Mutating a nanobody against an Enterococcus villorum DUF1048 protein

The nanobody covers a mostly helical surface of a DUF1048 domain-containing protein from Enterococcus villorum, where aromatic side chains lie near a stretch rich in acidic residues. Nothing here is measured: the structures are computed, and every verdict on binding comes from a score given to a predicted interface.

Target sequence, possibly one domain of the protein: MMFRKMIEEKKDWHAYMNRVKKLPEDYQMVYKECRKYFFKVLSVETFQMAECLQEILDLFEEGSTNGKAVLDITGKDIAAFCDGLIESQKY

Starting nanobody: QVQLVESGGGLVQPRGSLRLSCAASGFTISGNKLSWYRQAPGKEREMVSTILSFLGLTNYSDSVKGRFTISRDNAKNTVYLHMNSLKPEDTAVYYCNARYRGQNPWGQGTQVTVSS

The predicted pose of the binder on its target:
Amino acid sequence: MMFRKMIEEKKDWHAYMNRVKKLPEDYQMVYKECRKYFFKVLSVETFQMAECLQEILDLFEEGSTNGKAVLDITGKDIAAFCDGLIESQKY
Amino acid sequence: QVQLVESGGGLVQPRGSLRLSCAASGFTISGNKLSWYRQAPGKEREMVSTILSFLGLTNYSDSVKGRFTISRDNAKNTVYLHMNSLKPEDTAVYYCNARYRGQNPWGQGTQVTVSS
Repeated sequence: MMFRKMIEEKKDWHAYMNRVKKLPEDYQMVYKECRKYFFKVLSVETFQMAECLQEILDLFEEGSTNGKAVLDITGKDIAAFCDGLIESQKY
Repeated sequence: QVQLVESGGGLVQPRGSLRLSCAASGFTISGNKLSWYRQAPGKEREMVSTILSFLGLTNYSDSVKGRFTISRDNAKNTVYLHMNSLKPEDTAVYYCNARYRGQNPWGQGTQVTVSS
């Protein structure tokens, strides 16, 4: 019962990690900063944290494919970018 | 071409159950966020449930917590909404939505009617 669910979660985790590692170095650095910020401000909001991390990955993949610099997506204020993302995910 | 197609709606008695299906084509659901929304006549569309690819996490609106379950079958490329203990207030058109590479495809909707 839980064994099968855990395996499916590992497959999703590996797919997630591979996507992050394929980003350009500057994107990966900003991604890590966003992750640290989310862990600090959303520490007990597991779903919201995961949703924000998944959304950033989608945005960064689109931006890097289009040749944009990562700061063109986030702006220079990474915390403000992360705060805006948190607000946009509220239902 | 990215497409979502809902099915499984219908007429059901109060306290009954239904399972909705959302079949995806043109992309795989395994890497993407999928959600169920609903819209009753005269009301705004509201989120019902969301499932993330990351760690398989799920979320539910307060109005459906404990009664509805979202799930996915990656092999069938399909997301489900299992609805239990249905109430007349659950009557709505139910829509599937995905977040995919900057796009937000929607399905056409499937009608769920809970008799009063």

Residues are numbered sequentially along each chain, without an antibody numbering scheme. At the start, the binder's CDR2 lies against target W13, Y16, F47, A50, E51 and Q54, CDR1 reaches target E51 and Q89, and CDR3 meets target E55 and D58. Every mutation is in the binder. Each design is made from, and compared with, the current lead, which is initially the starting nanobody.

1. What does L52Y/F54W do in CDR2? Predicted affinity falls. In the current lead, binder L52 rests against target F47, A50 and E51, while binder F54 lies against target W13, Y16 and A50 and hydrogen-bonds through its backbone to target Q54. The variant cannot be placed reliably. Both replacements are larger, so crowding is plausible, but their effects cannot be separated.

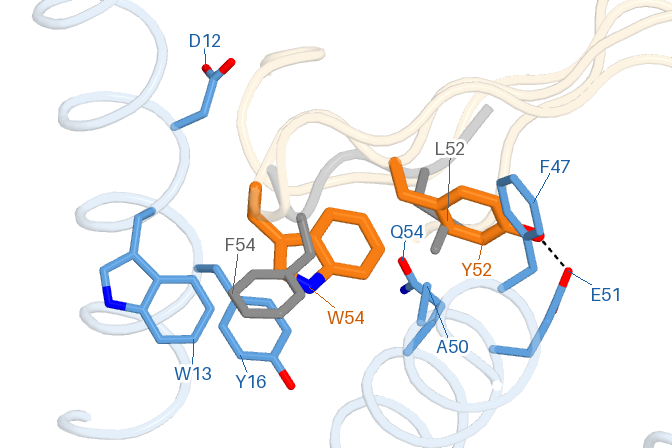
L52Y/F54W near target W13, Y16, F47 and A50, with old side chains in gray, new ones in orange and target residues in blue. Throughout, dashed lines are the polar contacts of just the one model drawn; the text counts only contacts that most of the models share.

2. How does F54P/L55I fare, also in CDR2? It is predicted to bind far worse. Proline removes the ring that meets target W13 and Y16, and it restricts the backbone at a position that hydrogen-bonds to target Q54. Binder L55 only grazes target D12. Either mutation could reshape the loop, and there is no dependable model to show which does.

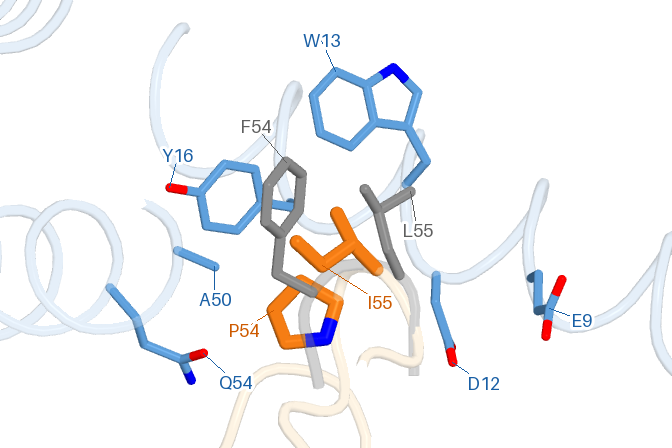
F54P/L55I beside target D12, W13, Y16 and Q54.

3. What about G56Y on its own? The predicted effect is strongly negative. This CDR2 glycine makes only marginal contact with target D12, and with tyrosine the binding geometry becomes uncertain. Glycine permits backbone angles that other residues resist, so the loop may need that freedom, or may simply lack room for a ring.

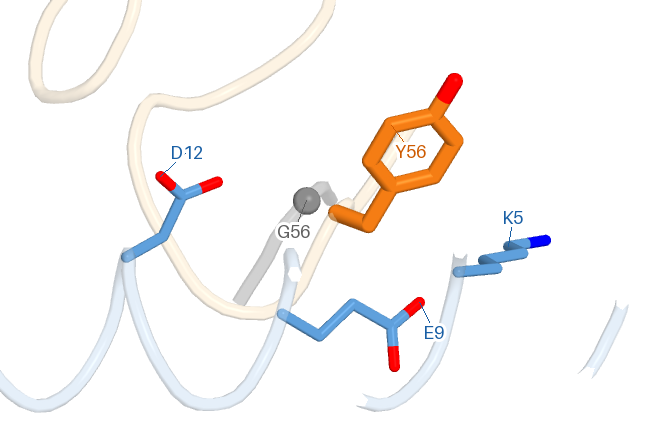
G56Y with target K5, E9 and D12.

4. What follows from S30M in CDR1 together with L52I in CDR2? The design is inferior by the score. Binder S30 has no persistent contact with the target, whereas binder L52 touches target F47, A50 and E51. Isoleucine branches closer to the backbone and may fit that spot poorly, though the variant's placement is unresolved and the methionine could also contribute.

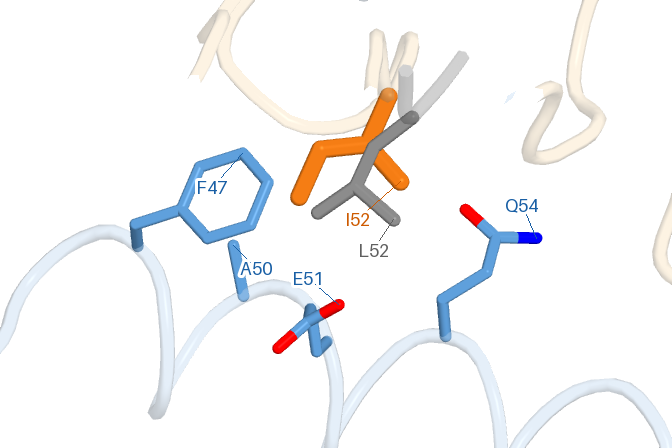
L52I among target F47, A50, E51 and Q54.

5. Does T50S in CDR2 make a difference? Predicted affinity falls sharply. Binder T50 sits against target F47, and the serine variant yields no trustworthy complex. Serine keeps the hydroxyl but lacks the methyl group, which suggests that threonine's extra carbon helps cover the aromatic ring or holds the local backbone in shape.

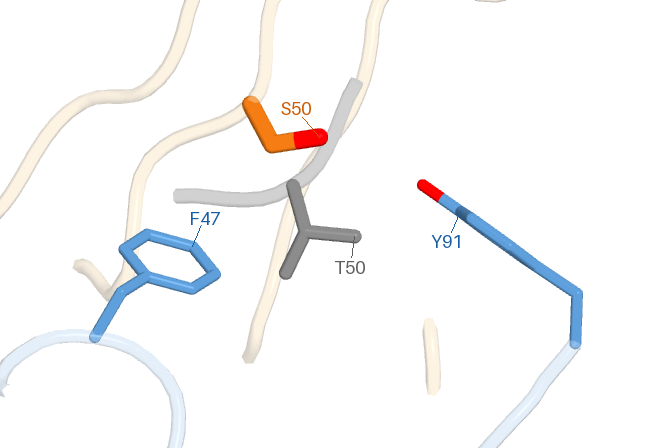
T50S near target F47 and Y91.

6. How does the CDR2 pair F54S/T58W compare? It is predicted to be very harmful. Serine gives up the ring that lies against target W13, Y16 and A50, while tryptophan adds bulk where binder T58 just brushes target F47. Lost nonpolar contact and crowding are both possible, and without a reliable structure neither can be singled out.

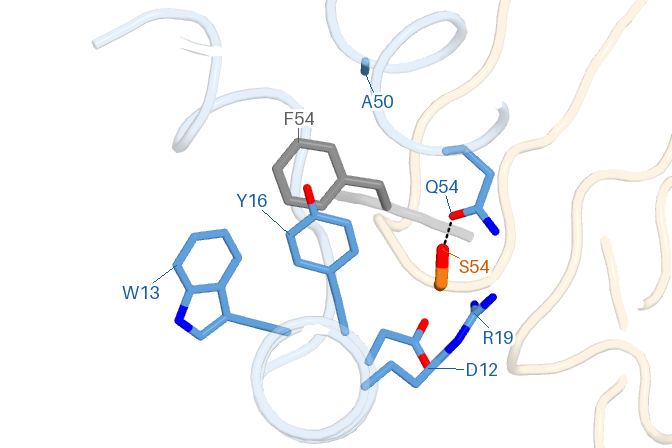
F54S with target W13, Y16, A50 and Q54.

7. What happens with N32H in CDR1 and L55F in CDR2? Predicted affinity rises, and this design becomes the current lead. Where binder L55 only skimmed target D12, F55 settles against target W13, Y16 and A50, a patch well suited to an aromatic ring. Binder H32 keeps asparagine's faint contact with target Q54 and adds an equally faint one with target D58. The new ring contacts are the more visible change, but neither mutation is tested alone.

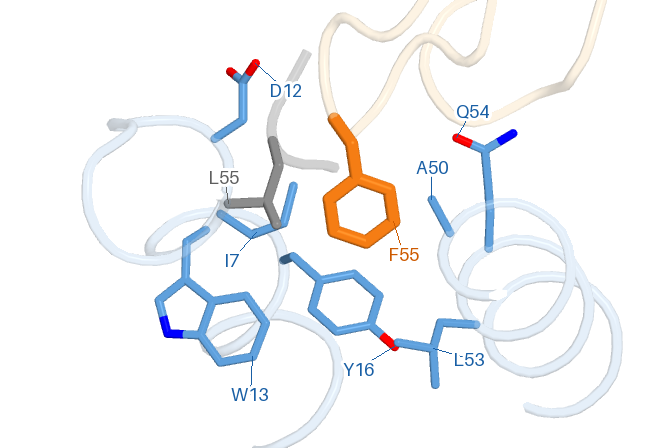
L55F with target I7, W13, Y16, A50 and L53.

8. How does L57A in CDR2 combine with G102P in CDR3? The pair is predicted to bind worse. Binder A57 still touches target F47, though with less nonpolar surface to offer than leucine. Proline loses the light contact that binder G102 has with target E55 and L59. Next door, binder R101 gains a salt bridge to target E55 but loses its backbone hydrogen bond to target D58. Thinner packing, a shifted CDR3 or both could be responsible.

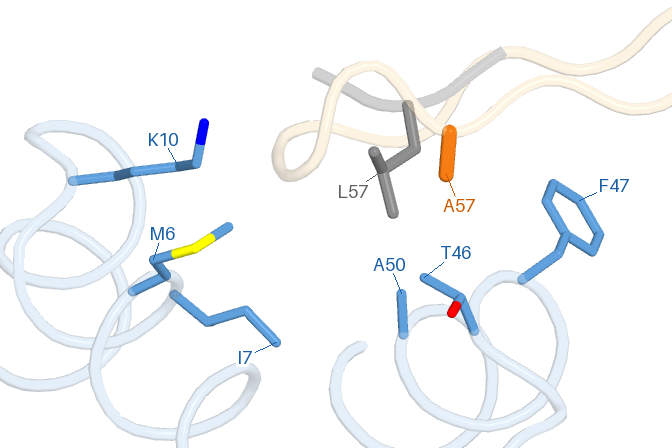
L57A near target I7, T46 and F47.

9. What is the result of H32N in CDR1 with L52F in CDR2? The design is far inferior by the score. The first mutation restores the starting asparagine at the fringe of target Q54 and D58. The second puts a rigid ring where leucine meets target F47, A50 and E51. No clear binding arrangement emerges. Position 52 may be sensitive to shape, although losing the histidine could matter too.

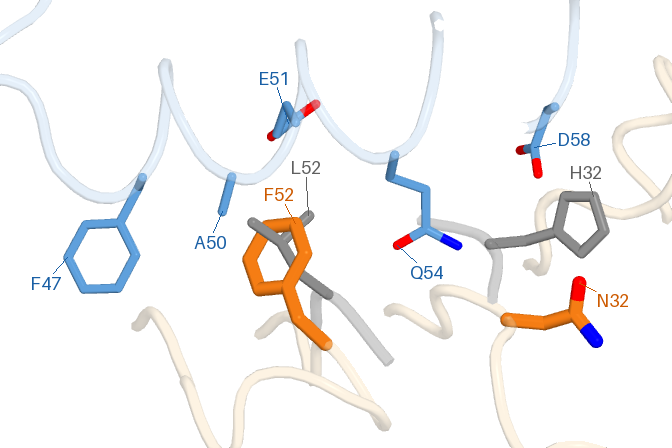
H32N/L52F with target F47, A50, E51, Q54 and D58.

10. What does G31Y in CDR1 do alongside L57Q in CDR2? The predicted effect is negative, and large. Binder G31 is only just in reach of target Q54, and binder L57 leans on target F47. Glutamine brings a polar amide to that nonpolar contact, which is a plausible cost. The variant's orientation is uncertain, so the tyrosine's part remains unknown.

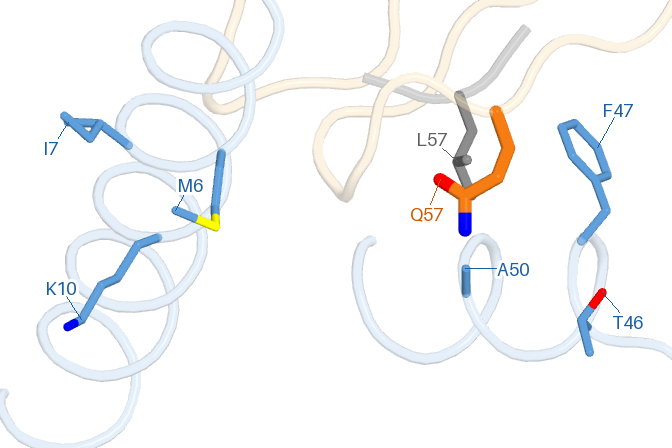
L57Q near target I7, T46 and F47.

11. How does the single CDR2 mutation N59D fare? It is predicted to bind better and is carried forward in the current lead. Binder D59 keeps asparagine's contact with target F47 and adds a hydrogen bond to target Y91. A carboxylate is a good acceptor for a tyrosine hydroxyl and needs about the same space as the amide, which may explain the gain. Binder K33 also picks up a hydrogen bond to the backbone of target Q89.

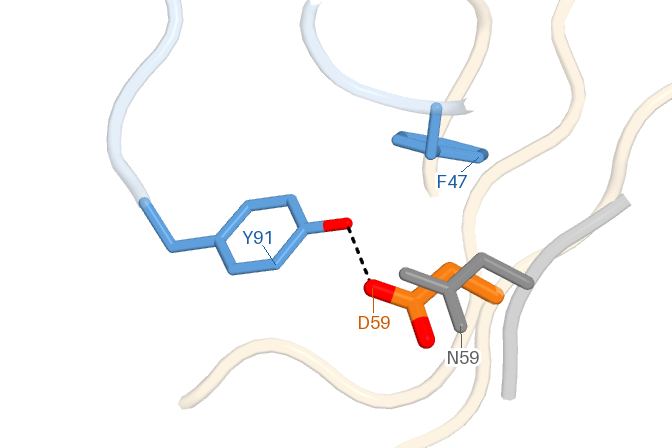
N59D beside target F47 and Y91.

12. What comes of K33R in CDR1? Predicted affinity falls a long way. Binder K33 lies against target E51, forms a salt bridge with it, and hydrogen-bonds to target Q89, including its backbone. With arginine, the complex is no longer modelled with confidence. The charge is unchanged, so the longer side chain and its broad, flat tip probably fit these partners less well than lysine's compact amine.

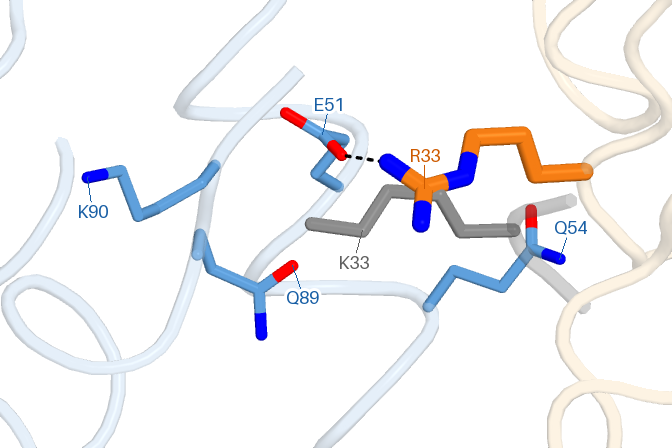
K33R with target E51, Q54, Q89 and K90.

13. What happens when G31H in CDR1 accompanies F54S in CDR2? The design is superior by the score, and both mutations enter the current lead. Binder H31 rests against target R19, whereas glycine only grazed target Q54. Serine gives up the contacts that binder F54 now has with target A15, Y16 and R19, but keeps the packing and backbone hydrogen bond with target Q54 and adds another hydrogen bond to it. Unlike in design 6, binder F55 is present to cover the aromatic patch and T58 is intact, either of which may explain the different outcome. The credit belongs to the pair.

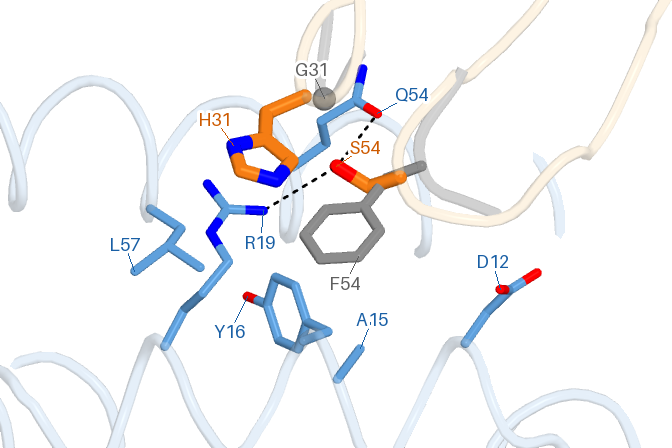
G31H/F54S with target A15, Y16, R19 and Q54.

14. How does L52M/D59W do in CDR2? It is predicted to be strongly harmful. Methionine replaces the branched leucine against target F47, A50 and E51 with a more flexible chain. Tryptophan removes the carboxylate that bonds to target Y91 and adds bulk beside target F47. Both sides of the F47 contact may suffer, but the variant has no well-defined placement to confirm it.

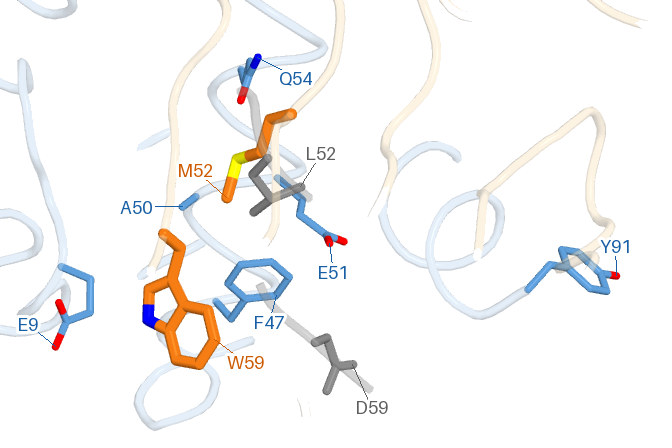
L52M/D59W around target F47, A50, E51 and Y91.

15. And the CDR2 pair L57V/D59Y? Predicted affinity falls steeply. Binder L57 now spans target I7 and F47, a reach that the shorter valine may lack. Tyrosine can form hydrogen bonds, but it is uncharged and much longer than aspartate, so it may be unable to reproduce the link to target Y91. The model is too uncertain to settle either point.

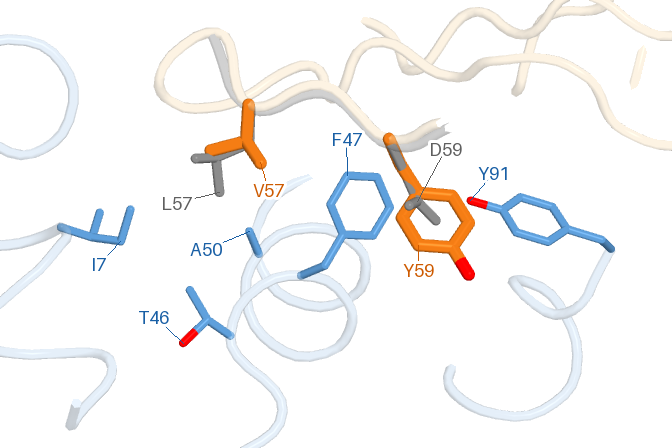
L57V/D59Y laid onto the earlier design's pose, with target I7, F47 and Y91.

16. What does H32G alone do in CDR1? The predicted effect is negative. Binder H32 by now sits against target D58, while glycine instead makes a backbone hydrogen bond to target Q54, and binder Y100 comes to rest on D58. Binder H31 loses target R19, binder K33 loses its bond to the backbone of target Q89, and binder D59 loses its bond to target Y91. The histidine therefore seems to help position contacts well beyond its own.

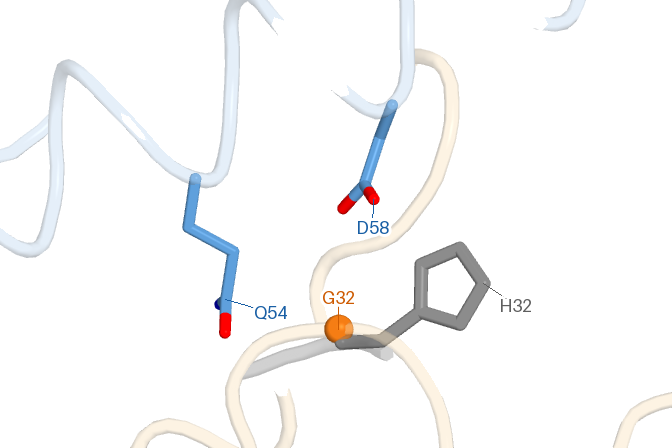
H32G near target Q54 and D58.

17. What about H32Y in CDR1 with F55Y in CDR2? The design is predicted to bind much worse. Each tyrosine keeps its predecessor's partners: target D58 for position 32, and target I7, W13, Y16, A50, L53 and Q54 for position 55. Elsewhere, binder M47 in the framework and D59 both lose their interactions with target Y91, and binder S53 loses its backbone hydrogen bond to target Q54. A larger ring at 32 or a hydroxyl in the mostly nonpolar site at 55 might shift the binder, but the local contacts do not explain the drop.

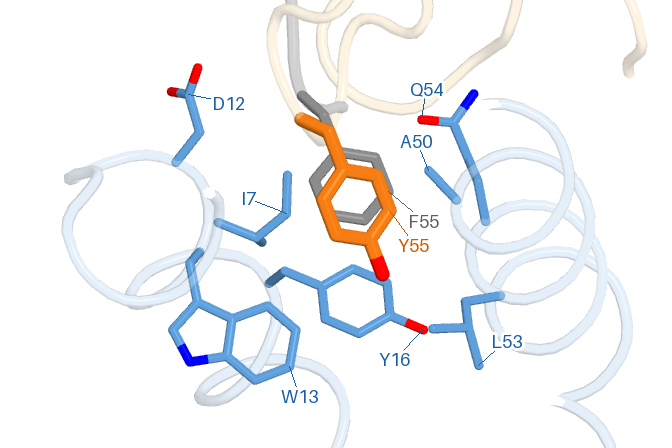
F55Y among target I7, W13, Y16, A50, L53 and Q54.

18. How does H32S in CDR1 fare with D59I in CDR2? By the score, it is greatly inferior. Serine removes the ring that lies against target D58, and isoleucine's side chain cannot hydrogen-bond to target Y91. The variant cannot be positioned with any certainty. The result agrees with designs 11 and 16, which favor aspartate and histidine here, without showing how the cost is divided.

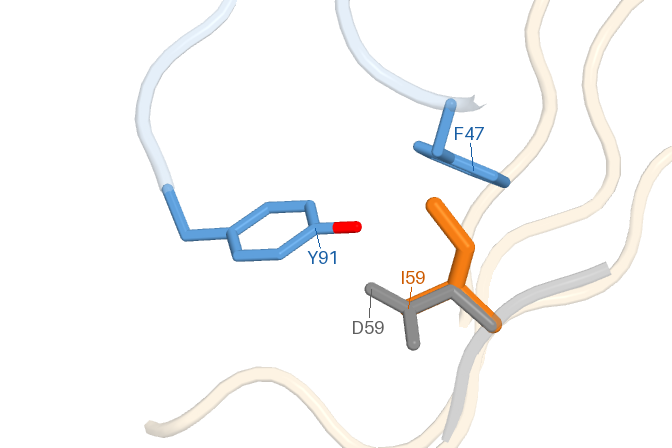
D59I laid onto the earlier design's pose, with target F47 and Y91.

19. What does Y100S/R101Y do in CDR3? Predicted affinity falls heavily. Binder Y100 has only a glancing contact with target D58. Binder R101 hydrogen-bonds to D58 through its backbone, and both lies against target E62 and forms a salt bridge with it. No credible complex is obtained for the variant. Losing a positive charge beside this acidic stretch is a likely cost, although Y100 may also support the loop.

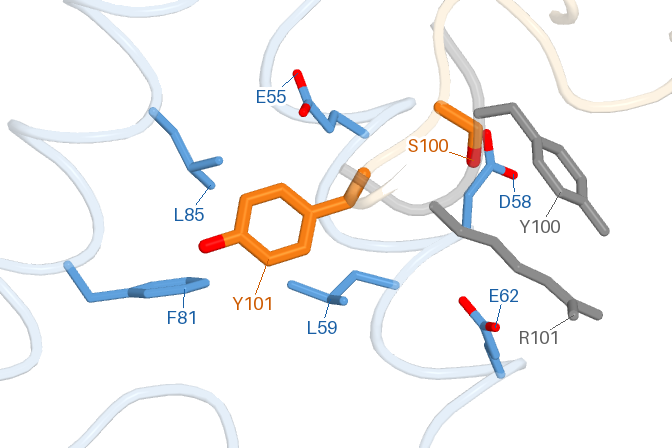
Y100S/R101Y with target E55, D58, L59 and E62.

The best design overall is design 13, which carries G31H/N32H/F54S/L55F/N59D. It is far superior to the starting nanobody by the score, and its interface is predicted with confidence.

Final nanobody: QVQLVESGGGLVQPRGSLRLSCAASGFTISHHKLSWYRQAPGKEREMVSTILSSFGLTDYSDSVKGRFTISRDNAKNTVYLHMNSLKPEDTAVYYCNARYRGQNPWGQGTQVTVSS

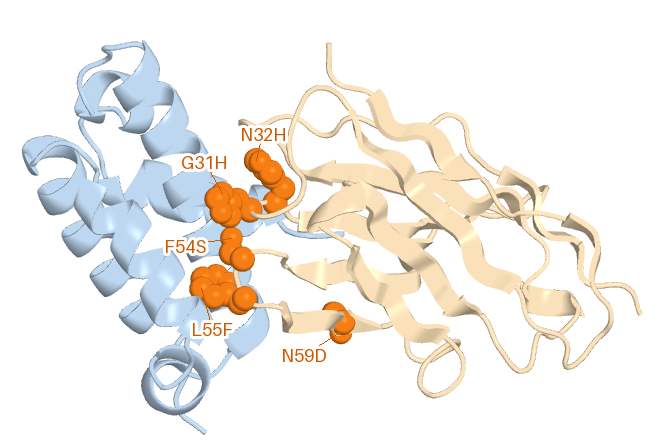
The whole final complex, with the target in pale blue, the binder in pale orange and side chains that differ from the start as orange spheres.

The predictions favor a binder whose CDR2 covers the target's nonpolar surface closely. Binder F55 supplies an aromatic ring to the site formed by target I7, W13, Y16, A50 and L53. Binder T50, L52 and L57 bring modest aliphatic groups to target F47. The case for threonine rests on a single mutation, while that for the leucines and phenylalanine comes from paired ones.

Around this core, the models favor well-fitted polar groups. Binder K33 serves target E51 and Q89, and binder D59 bonds to target Y91, which framework M47 also touches. Binder S53 and S54 hydrogen-bond to target Q54, binder H31 and H32 rest on target R19 and D58, and the positive charges of binder R99 and R101 meet target E55 and E62.

The predictions argue against tyrosine at binder position 56, glycine at 32, and even the conservative T50S and K33R. Less directly, they discourage replacing the leucines at 52 and 57, putting bulky or nonpolar residues at 59, or removing the charge at 101. Serine at 54 is favored only in the company of H31 and F55, so it is best judged together with its neighbors.